# A Mixed Greasy and Charged Surface on a PIN Domain: Point Mutations in a Three-Helix Minibinder

## The chemical problem

The target is a PIN domain-containing protein from Streptomycetaceae, and the sequence used here may be only one domain of it. The site asks two different things of a binder. Its centre is nonpolar, built from leucine, valine, phenylalanine, alanine and glycine, and it rewards side chains that bury well. Its margins are polar, with a pair of arginines on one side and an aspartate on the other, and these call for matched charge or hydrogen bonding. A small helical protein must satisfy both demands with a single face.

Every structure and every effect on binding described below comes from a prediction model; none has been measured in the laboratory.

Target sequence: MKVVVYDTGMLMALVSQDRRAHTLHKGFVAAGGHQPIVPGPALSQAWRTSPKTAYAWKRLLADVVVYPGARTRVITDQVPRCLSCAGGMTIESWKTIGDMIGTAALPPKKRPDPVDVLAVFVAAAHGGGSVLTSDADDIEAYAATLSGVDVAAVRI

Starting minibinder, 68 residues: GVDELIRLAKEVEKNPNSKAFHTLVSLMAAAVDAQLAVEGKDSEEAERLKRKVKALKADLIRQMGEYQ

Here is the predicted structure of the unmutated complex.
């Protein structure tokens, strides 16, 4: 099932109350299908304890799936709805990410961001999707390392 | 409006064409940008974005294999 995945830039925009990012997020949630996916390391990059952002974080984390990992809001005995999220990361997953890092065609002197590479990998593991990002060119470069799956960037 | 985009999103979920999903996400982004340009009274940008929305909607319909 095709998904939207948020990189660190999208998370920063959402918690800083960027109107465009917030309106897009509401649209994705309302459309149904798979919840937006947040890579765990992207959450780690964006998360700061602050009274200014605490409510925004609470609302955002209620709407998304953090990958890999357990559901953050649901204590349940139910079978997971998404097998790709339930499958998690394996050694082969991390090796694939390493291959993507090693082959991505980035501008000279620009270093790959493994967290953004993970966002692309997560979309691909769900059969493709879109990564909402402030670094659209980088995301497209990471996506170009993959075959047989369509992952594209939407600039925030 | 928004209800139309939600309806299209549900149709795209059923459609096997992988490009349709990306076109839908791009369409949603362009629609939000157009709305913000109208509210900001940037009429030149609003018209540009409305044309982009129309073009993306046409692309989506073509990719889904529907005729209007």
């Amino acid at each position: 099932m095709k998904v939207v995945v948020y990189d660190t830039g999208m998370l920063m925009a959402l918690v800083s109350q960027d109107r465009r990012a917030h309106t897009l997020h509401k649209g994705f949630v309302a459309a149904g299908g798979h919840q937006p996916i947040v890579p765990g390391p992207a959450l780690s990059q964006a998360w700061r304890t602050s009274p200014k952002t605490a409510y925004a974080w609470k609302r955002l984390l209620a709407d998304v799936v953090v990958y890999p990992g357990a559901r953050t809001r649901v204590i349940t005995d139910q079978v997971p709805r998404c097998l790709s999220c339930a499958g998690g990361m394996t050694i082969e997953s991390w090796k694939t990410i390493g291959d993507m890092i090693g082959t991505a065609a980035l501008p000279p002197k620009k270093r790959p961001d493994p967290v953004d590479v993970l966002a692309v990998f997560v979309a691909a593991a769900h059969g493709g999707g879109s990564v909402l990002t402030s670094d659209a060119d980088d995301i497209e470069a990471y996506a170009a390392t993959l075959s047989g799956v369509d992952v594209a960037a939407v600039r925030i | 409006g928004v209800d139309e985009l939600i309806r299209l999103a549900k149709e795209v979920e059923k459609n096997p064409n992988s490009k349709a999903f990306h076109t839908l996400v791009s369409l949603m982004a362009a629609a939000v940008d157009a709305q913000l340009a109208v509210e900001g009274k940037d009429s030149e940008e609003a018209e540009r974005l409305k044309r982009k929305v129309k073009a993306l909607k046409a692309d989506l319909i073509r990719q889904m294999g529907e005729y209007q």

In the starting model, the binder's second helix supplies most of the interface. F21, V25, M28, A29 and V32 cover the target's nonpolar centre, while D33 and E39 form salt bridges with the target's R20 and R19. The first helix adds lighter contacts through I6, A9 and E13. The baseline is always the best design so far, and each mutant is compared with it; only a mutant predicted to bind better replaces it.

## Mutation D33Y

D33 lies in the binder's second helix, where it touches the target's R20 and forms a salt bridge with it. The mutation replaces this acid with a large aromatic residue. The likely effect of D33Y is that binding gets much weaker, according to the model. Y33 still touches R20 and also reaches the target's I156, but the salt bridge is gone. The probable reason is the loss of negative charge opposite an arginine. The baseline stays as it was.

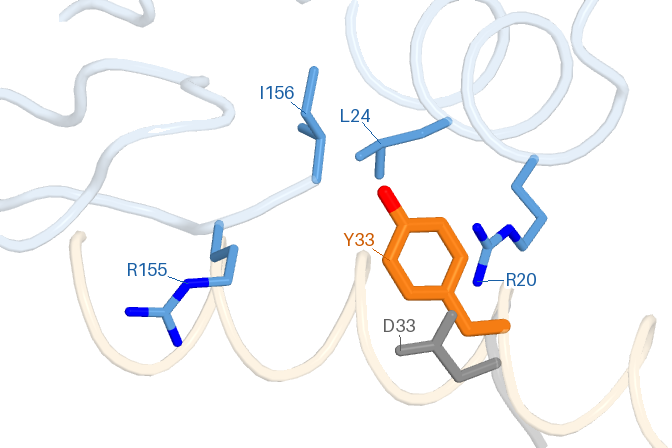
Close-up of D33Y, with the old side chain in gray, the new one in orange and the target's R20, L24, R155 and I156 in blue. In every panel, a dashed line is a polar contact in that particular model; only those that persist from model to model count as bonds in the text.

## Mutation V25I

V25, also in the second helix, sits against the target's F28, S130 and V154. Isoleucine keeps the branched aliphatic character and adds one carbon. The sequence containing V25I is predicted to bind the target with essentially unchanged tightness. I25 keeps all three contacts and adds the target's V4. The two side chains are so alike in size and polarity that a similar result is unsurprising. The mutation is not carried forward.

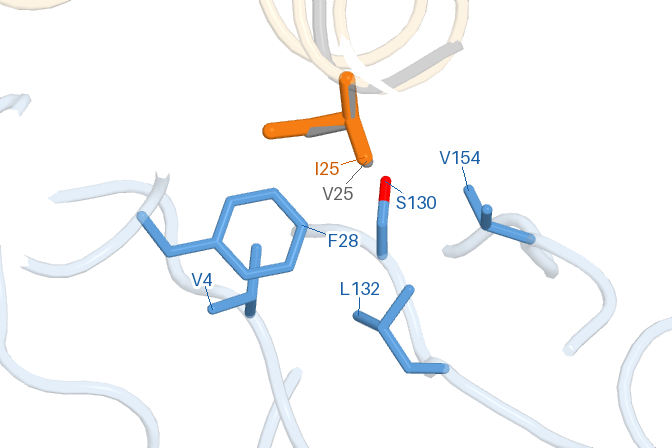
Close-up of V25I, with the target's V4, F28, S130, L132 and V154.

## Mutation Q68M

Q68 is the binder's last residue, in the loop after the third helix, and it has no steady contact with the target. Swap in Q68M and the binder ends up, by prediction, binding much like the baseline. M68 finds no steady contact either, which fits the lack of change. The starting design remains the baseline.

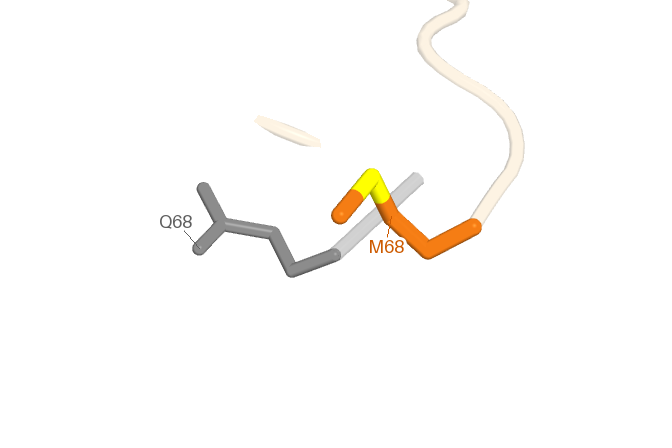
Close-up of Q68M, with the old binder laid onto the new pose and no target residue close enough to be drawn.

## Mutation L36Y

L36 lies near the end of the second helix and covers parts of the target's R19 and R20. Tyrosine is larger and brings a hydroxyl group. Computed L36Y vs. the baseline: outcome strongly negative for binding. Yet Y36 keeps both arginine contacts and gains hydrogen bonds to the backbone of R19 and to T23, while the binder's E13 newly touches the target's G33. The contacts therefore do not explain the loss, though the bulk of the ring may carry a cost they do not show. The mutant is set aside.

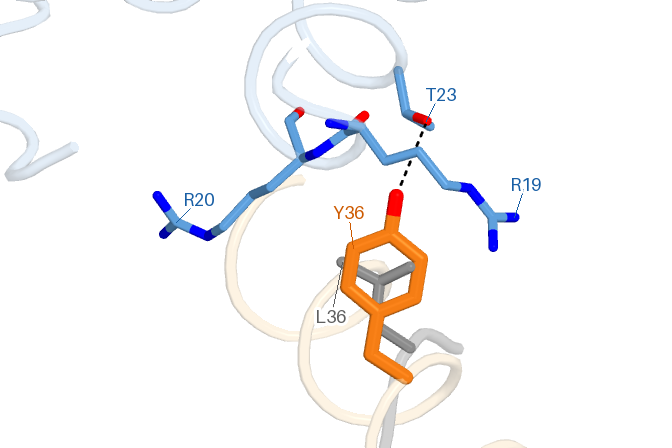
Close-up of L36Y, with the target's R19, R20 and T23.

## Mutations A29I+E39A

Two positions in the second helix change together. A29 is a small residue resting on the target's L24, and E39 forms a salt bridge with the target's R19. The mutations enlarge the first and remove the charge of the second. According to the prediction, the A29I+E39A variant binds the target far worse than the baseline. The model places neither new side chain reliably, so there are no new contacts to interpret. Losing the acid opposite R19 is a plausible contributor, but the pair cannot be separated. The baseline is kept.

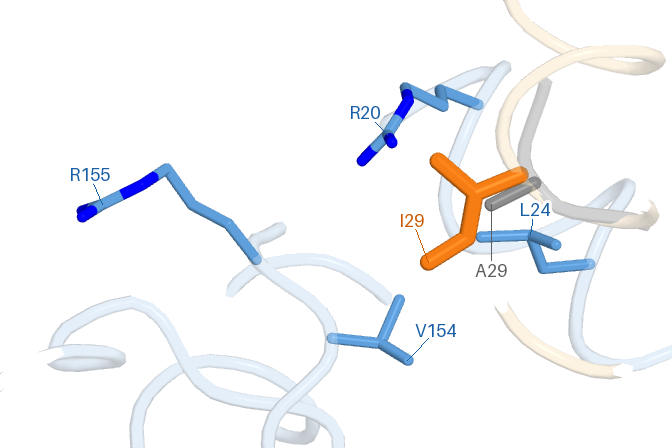
Close-up of A29I, with the variant laid onto the earlier design's pose and the target's R20, L24, V154 and R155.

## Mutations A9S+L36I

A9, in the first helix, rests on the target's A31; L36 covers R19 and R20 as before. Serine adds a hydroxyl group at position 9, and isoleucine merely rearranges the same number of carbons at position 36. Predicted binding to the target after A9S+L36I: unchanged, tentatively. S9 keeps only a marginal contact with A31, while I36 still covers both arginines. Both substitutions are modest in size, which may be why little changes, although two small opposing effects could also cancel. Neither mutation is adopted.

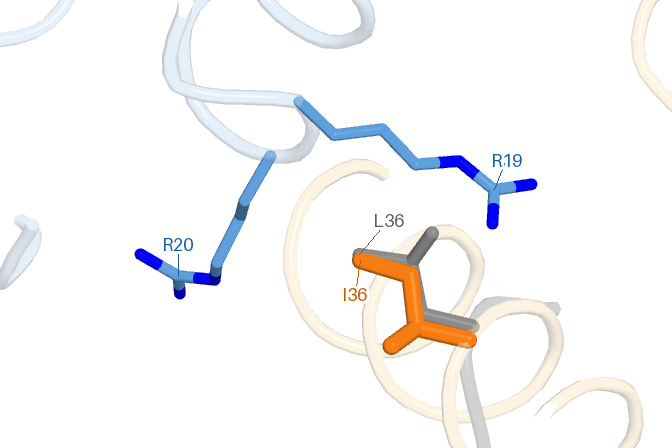
Close-up of L36I, with the target's R19 and R20.

## Mutation E13K

E13 sits in the first helix and touches the target's M1. Lysine reverses its charge. The likely effect of E13K is that binding gets weaker in the model. K13 turns to the target's A31 and G32 and hydrogen-bonds to the backbone of G32. Nearby, the binder's S18 exchanges its hydrogen bond to the target's D150 for one to K2. The new residue makes more contacts than the old one, so the contacts give no clear reason for the decline. The baseline does not change.

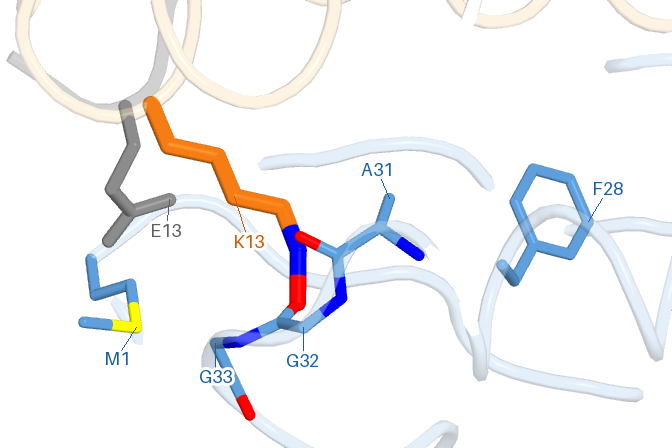
Close-up of E13K, with the target's M1, F28, A31, G32 and G33.

## Mutation M28Q

M28 lies midway along the second helix, against the target's G27 and F28. Glutamine is similar in length but polar. The sequence containing M28Q is predicted to bind the target about as tightly as the baseline. Q28 keeps its contact with the target's F28 and loses the one with G27. Similar length may let glutamine preserve enough of the contact to offset its poorer match to a nonpolar surface. The methionine stays.

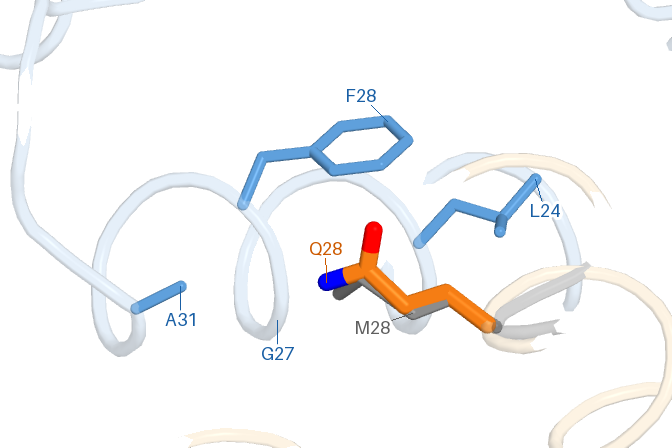
Close-up of M28Q, with the target's L24, G27, F28 and A31.

## Mutation H22T

H22, early in the second helix, hydrogen-bonds to the target's S130 and touches A152. Threonine is smaller and uncharged, with both a methyl and a hydroxyl group. Swap in H22T and the binder ends up a stronger binder, by prediction. T22 gives up the hydrogen bond to S130 but touches the target's G129, D150 and A152, while V25 trades V154 for V4. A compact side chain probably fits more closely here than the histidine ring. H22T becomes part of the new baseline.

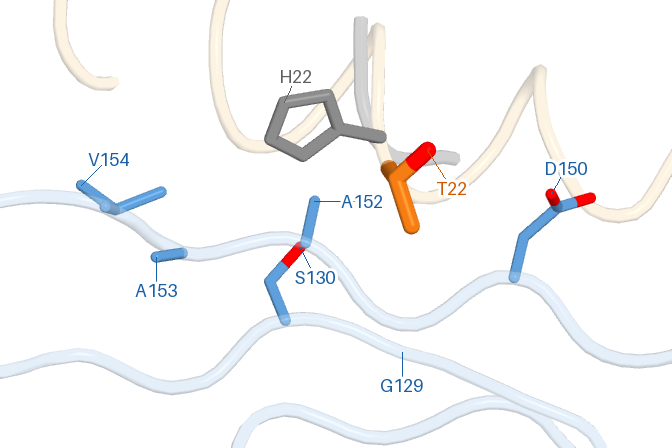
Close-up of H22T, with the target's G129, S130, D150, A152, A153 and V154.

## Mutation D33Q

D33 still holds its salt bridge with the target's R20. Glutamine can hydrogen-bond but has no charge. Computed D33Q vs. the baseline: outcome strongly negative for binding. Q33 does hydrogen-bond to R20 and stays in contact with it, and A29 touches the target's L24. As with tyrosine at this position, the missing negative charge is the likeliest reason. The H22T design remains the baseline.

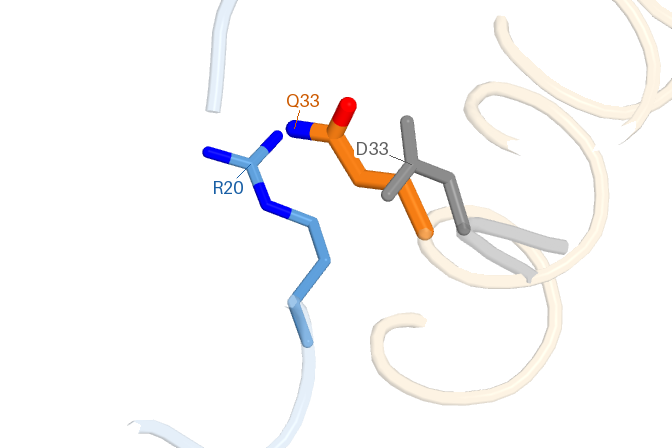
Close-up of D33Q, with the target's R20.

## Mutations K19G+E39Q

K19 lies in the loop between the first two helices, and its backbone hydrogen-bonds to the target's D150. E39 pairs with R19 at the other end of the second helix. Glycine removes the whole side chain at 19; glutamine removes the charge at 39. According to the prediction, the K19G+E39Q variant binds the target worse than the baseline. G19 is left with only a trace of contact with D150, S18 loses its hydrogen bond to the same residue, and Q39 replaces the salt bridge with a hydrogen bond. Weaker polar pairing at both margins may contribute, but the shares cannot be assigned. Both mutations are dropped.

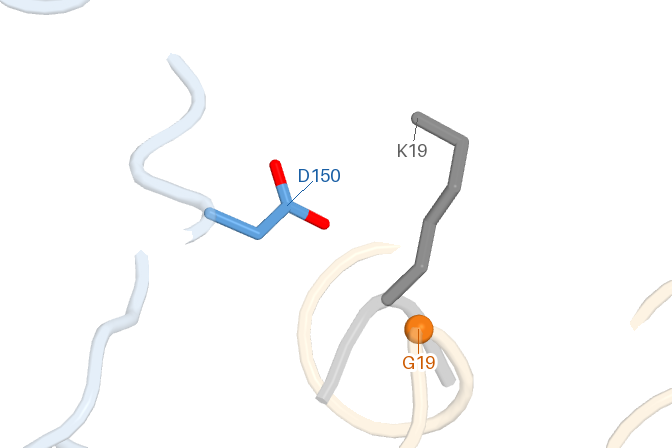
Close-up of K19G, with the target's D150.

## Mutations S18E+F21Y

S18, in the same loop, hydrogen-bonds to the target's D150. F21, at the start of the second helix, covers the target's K2, V3, V4 and G129. The mutations add an acid at 18 and a hydroxyl group to the ring at 21. Predicted binding to the target after S18E+F21Y: greatly reduced, tentatively. Neither new side chain is placed reliably, so the contacts cannot explain the loss or divide it between the two. The baseline is retained.

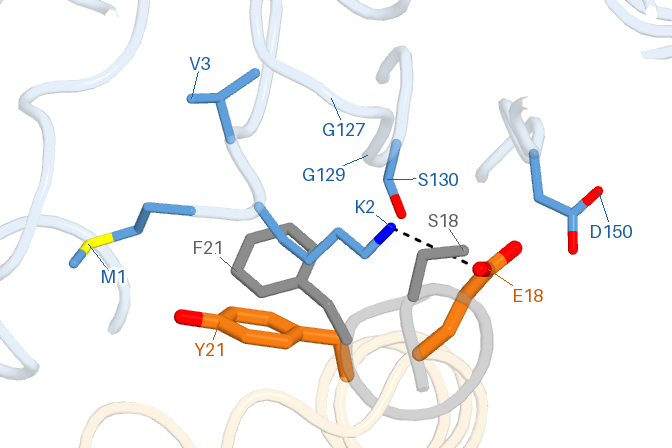
Close-up of S18E and F21Y, with the target's M1, K2, V3, G127, G129, S130 and D150.

## Mutations S18D+M28F

S18 hydrogen-bonds to D150, and M28 touches the target's G27 and F28. Here 18 receives a shorter acid than glutamate, and 28 receives an aromatic ring. The likely effect of S18D+M28F is that binding gets stronger, in the model's estimate. The backbone of D18 now hydrogen-bonds to the target's K2. The new F28 keeps the contacts with G27 and the target's own F28 and adds L24; in the first helix, V2 and L5 also reach G27, and L5 reaches A31. Wider nonpolar coverage by the ring is a reasonable explanation, though the pair does not isolate it. Both mutations join the baseline.

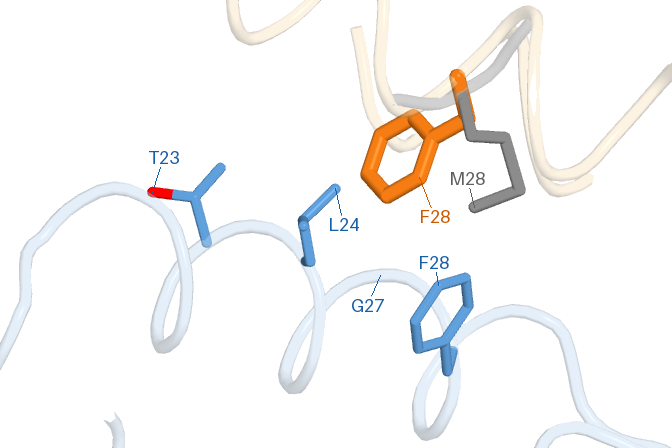
Close-up of M28F, with the target's T23, L24, G27 and F28.

## Mutation Q68M, in the new baseline

The same terminal mutation is now made beside T22, D18 and F28. Q68 again has no steady target contact. The sequence containing Q68M is predicted to bind the target far more tightly. The backbone of M68 hydrogen-bonds with the backbone of the target's H34. I61, in the third helix, gains the target's G27 and A30, and K19 touches D150, while V2 and L5 lose their recent contacts. More nonpolar contact from the third helix may help, but why methionine brings it about is not evident from the contacts. Q68M is carried forward.

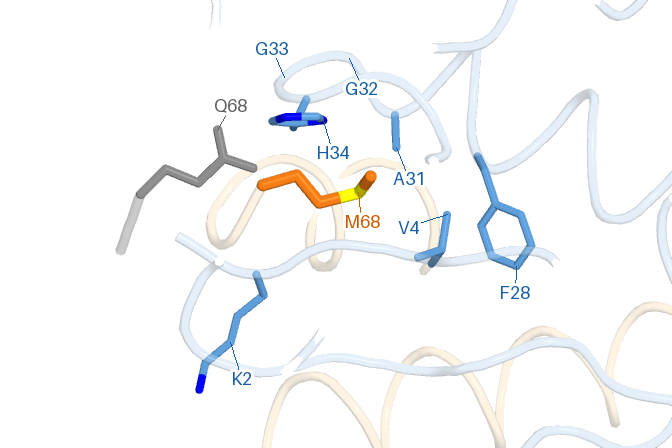
Close-up of Q68M, with the old binder laid onto the new pose and the target's K2, V4, F28, A31, G32, G33 and H34.

## Mutation F28V

The binder's F28 covers the target's L24, G27 and F28. Valine is also nonpolar but much smaller. Swap in F28V and the binder ends up a far weaker binder, by prediction. V28 has only marginal contact with L24 and the target's F28. I61 loses G27, A30 and A31, and V25 gains V4 in small compensation. Valine is probably too short to fill the space the ring occupies. Phenylalanine stays.

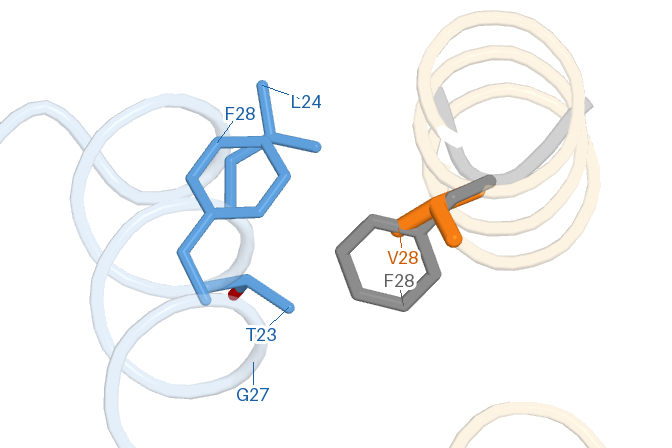
Close-up of F28V, with the target's T23, L24, G27 and F28.

## Mutation I61F

I61, in the third helix, rests on the target's G27, A30 and A31. Phenylalanine is larger and aromatic. Computed I61F vs. the baseline: outcome negative for binding. F61 keeps only G27, and its neighbour M64 loses the target's F28. The ring may be too bulky for a surface of such small residues. Isoleucine is kept.

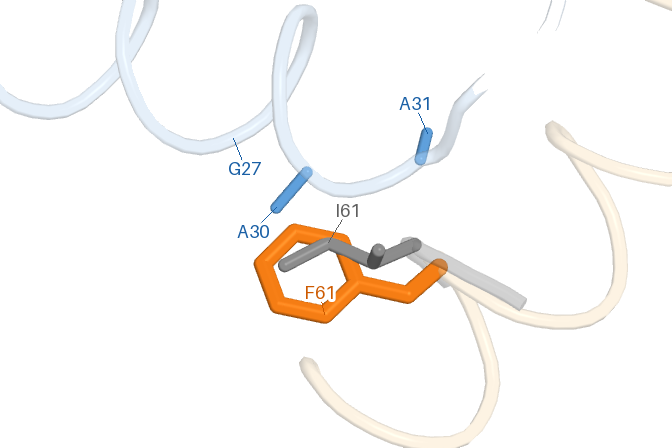
Close-up of I61F, with the target's G27, A30 and A31.

## The resulting design

The best design overall is the starting sequence with H22T, S18D, M28F and Q68M, and it is predicted to bind far better than the start.

Final minibinder: GVDELIRLAKEVEKNPNDKAFTTLVSLFAAAVDAQLAVEGKDSEEAERLKRKVKALKADLIRQMGEYM

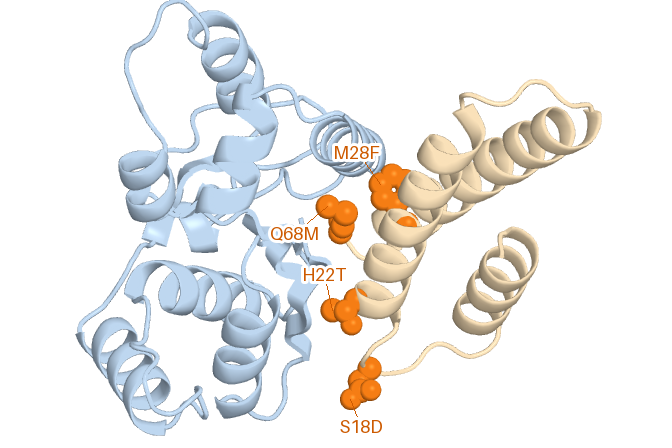
The whole final complex, with the target in pale blue, the binder in pale orange and the side chains that differ from the start as orange spheres.

## What this target wants from a binder

The predictions favor a second helix that is nonpolar in the middle and acidic toward its end. The clearest requirement is an acid at 33, facing the target's R20: tyrosine and glutamine each cost a great deal, even though glutamine keeps a hydrogen bond. An acid at 39, facing R19, also looks useful, but its replacements were only modelled alongside other mutations.

For the nonpolar centre, the predictions favor phenylalanine at 28. Valine there is far worse, while methionine and glutamine were about equal in the earlier background. Position 25 accepts valine or isoleucine. Position 36 suits an aliphatic residue and disfavors tyrosine; isoleucine was tolerated, though only tested with A9S. F21 covers a broad patch in the final model, but its one replacement came with S18E, so its importance is inferred from contacts.

At the margin near D150, compact threonine is preferred to histidine at 22. K19 forms a salt bridge with D150 in the final model, which supports keeping it, although K19G was never separated from E39Q. The preference at 18 is likewise unresolved.

The third helix matters once it lies close to the target. Isoleucine at 61 suits the small surface of G27, A30 and A31 better than phenylalanine does. Methionine at 68 helps only in the later background, a reminder that a flat result can depend on the surrounding sequence. The choices to avoid are neutral residues opposite R20, a short side chain at 28, added bulk at 36 or 61, and lysine at 13.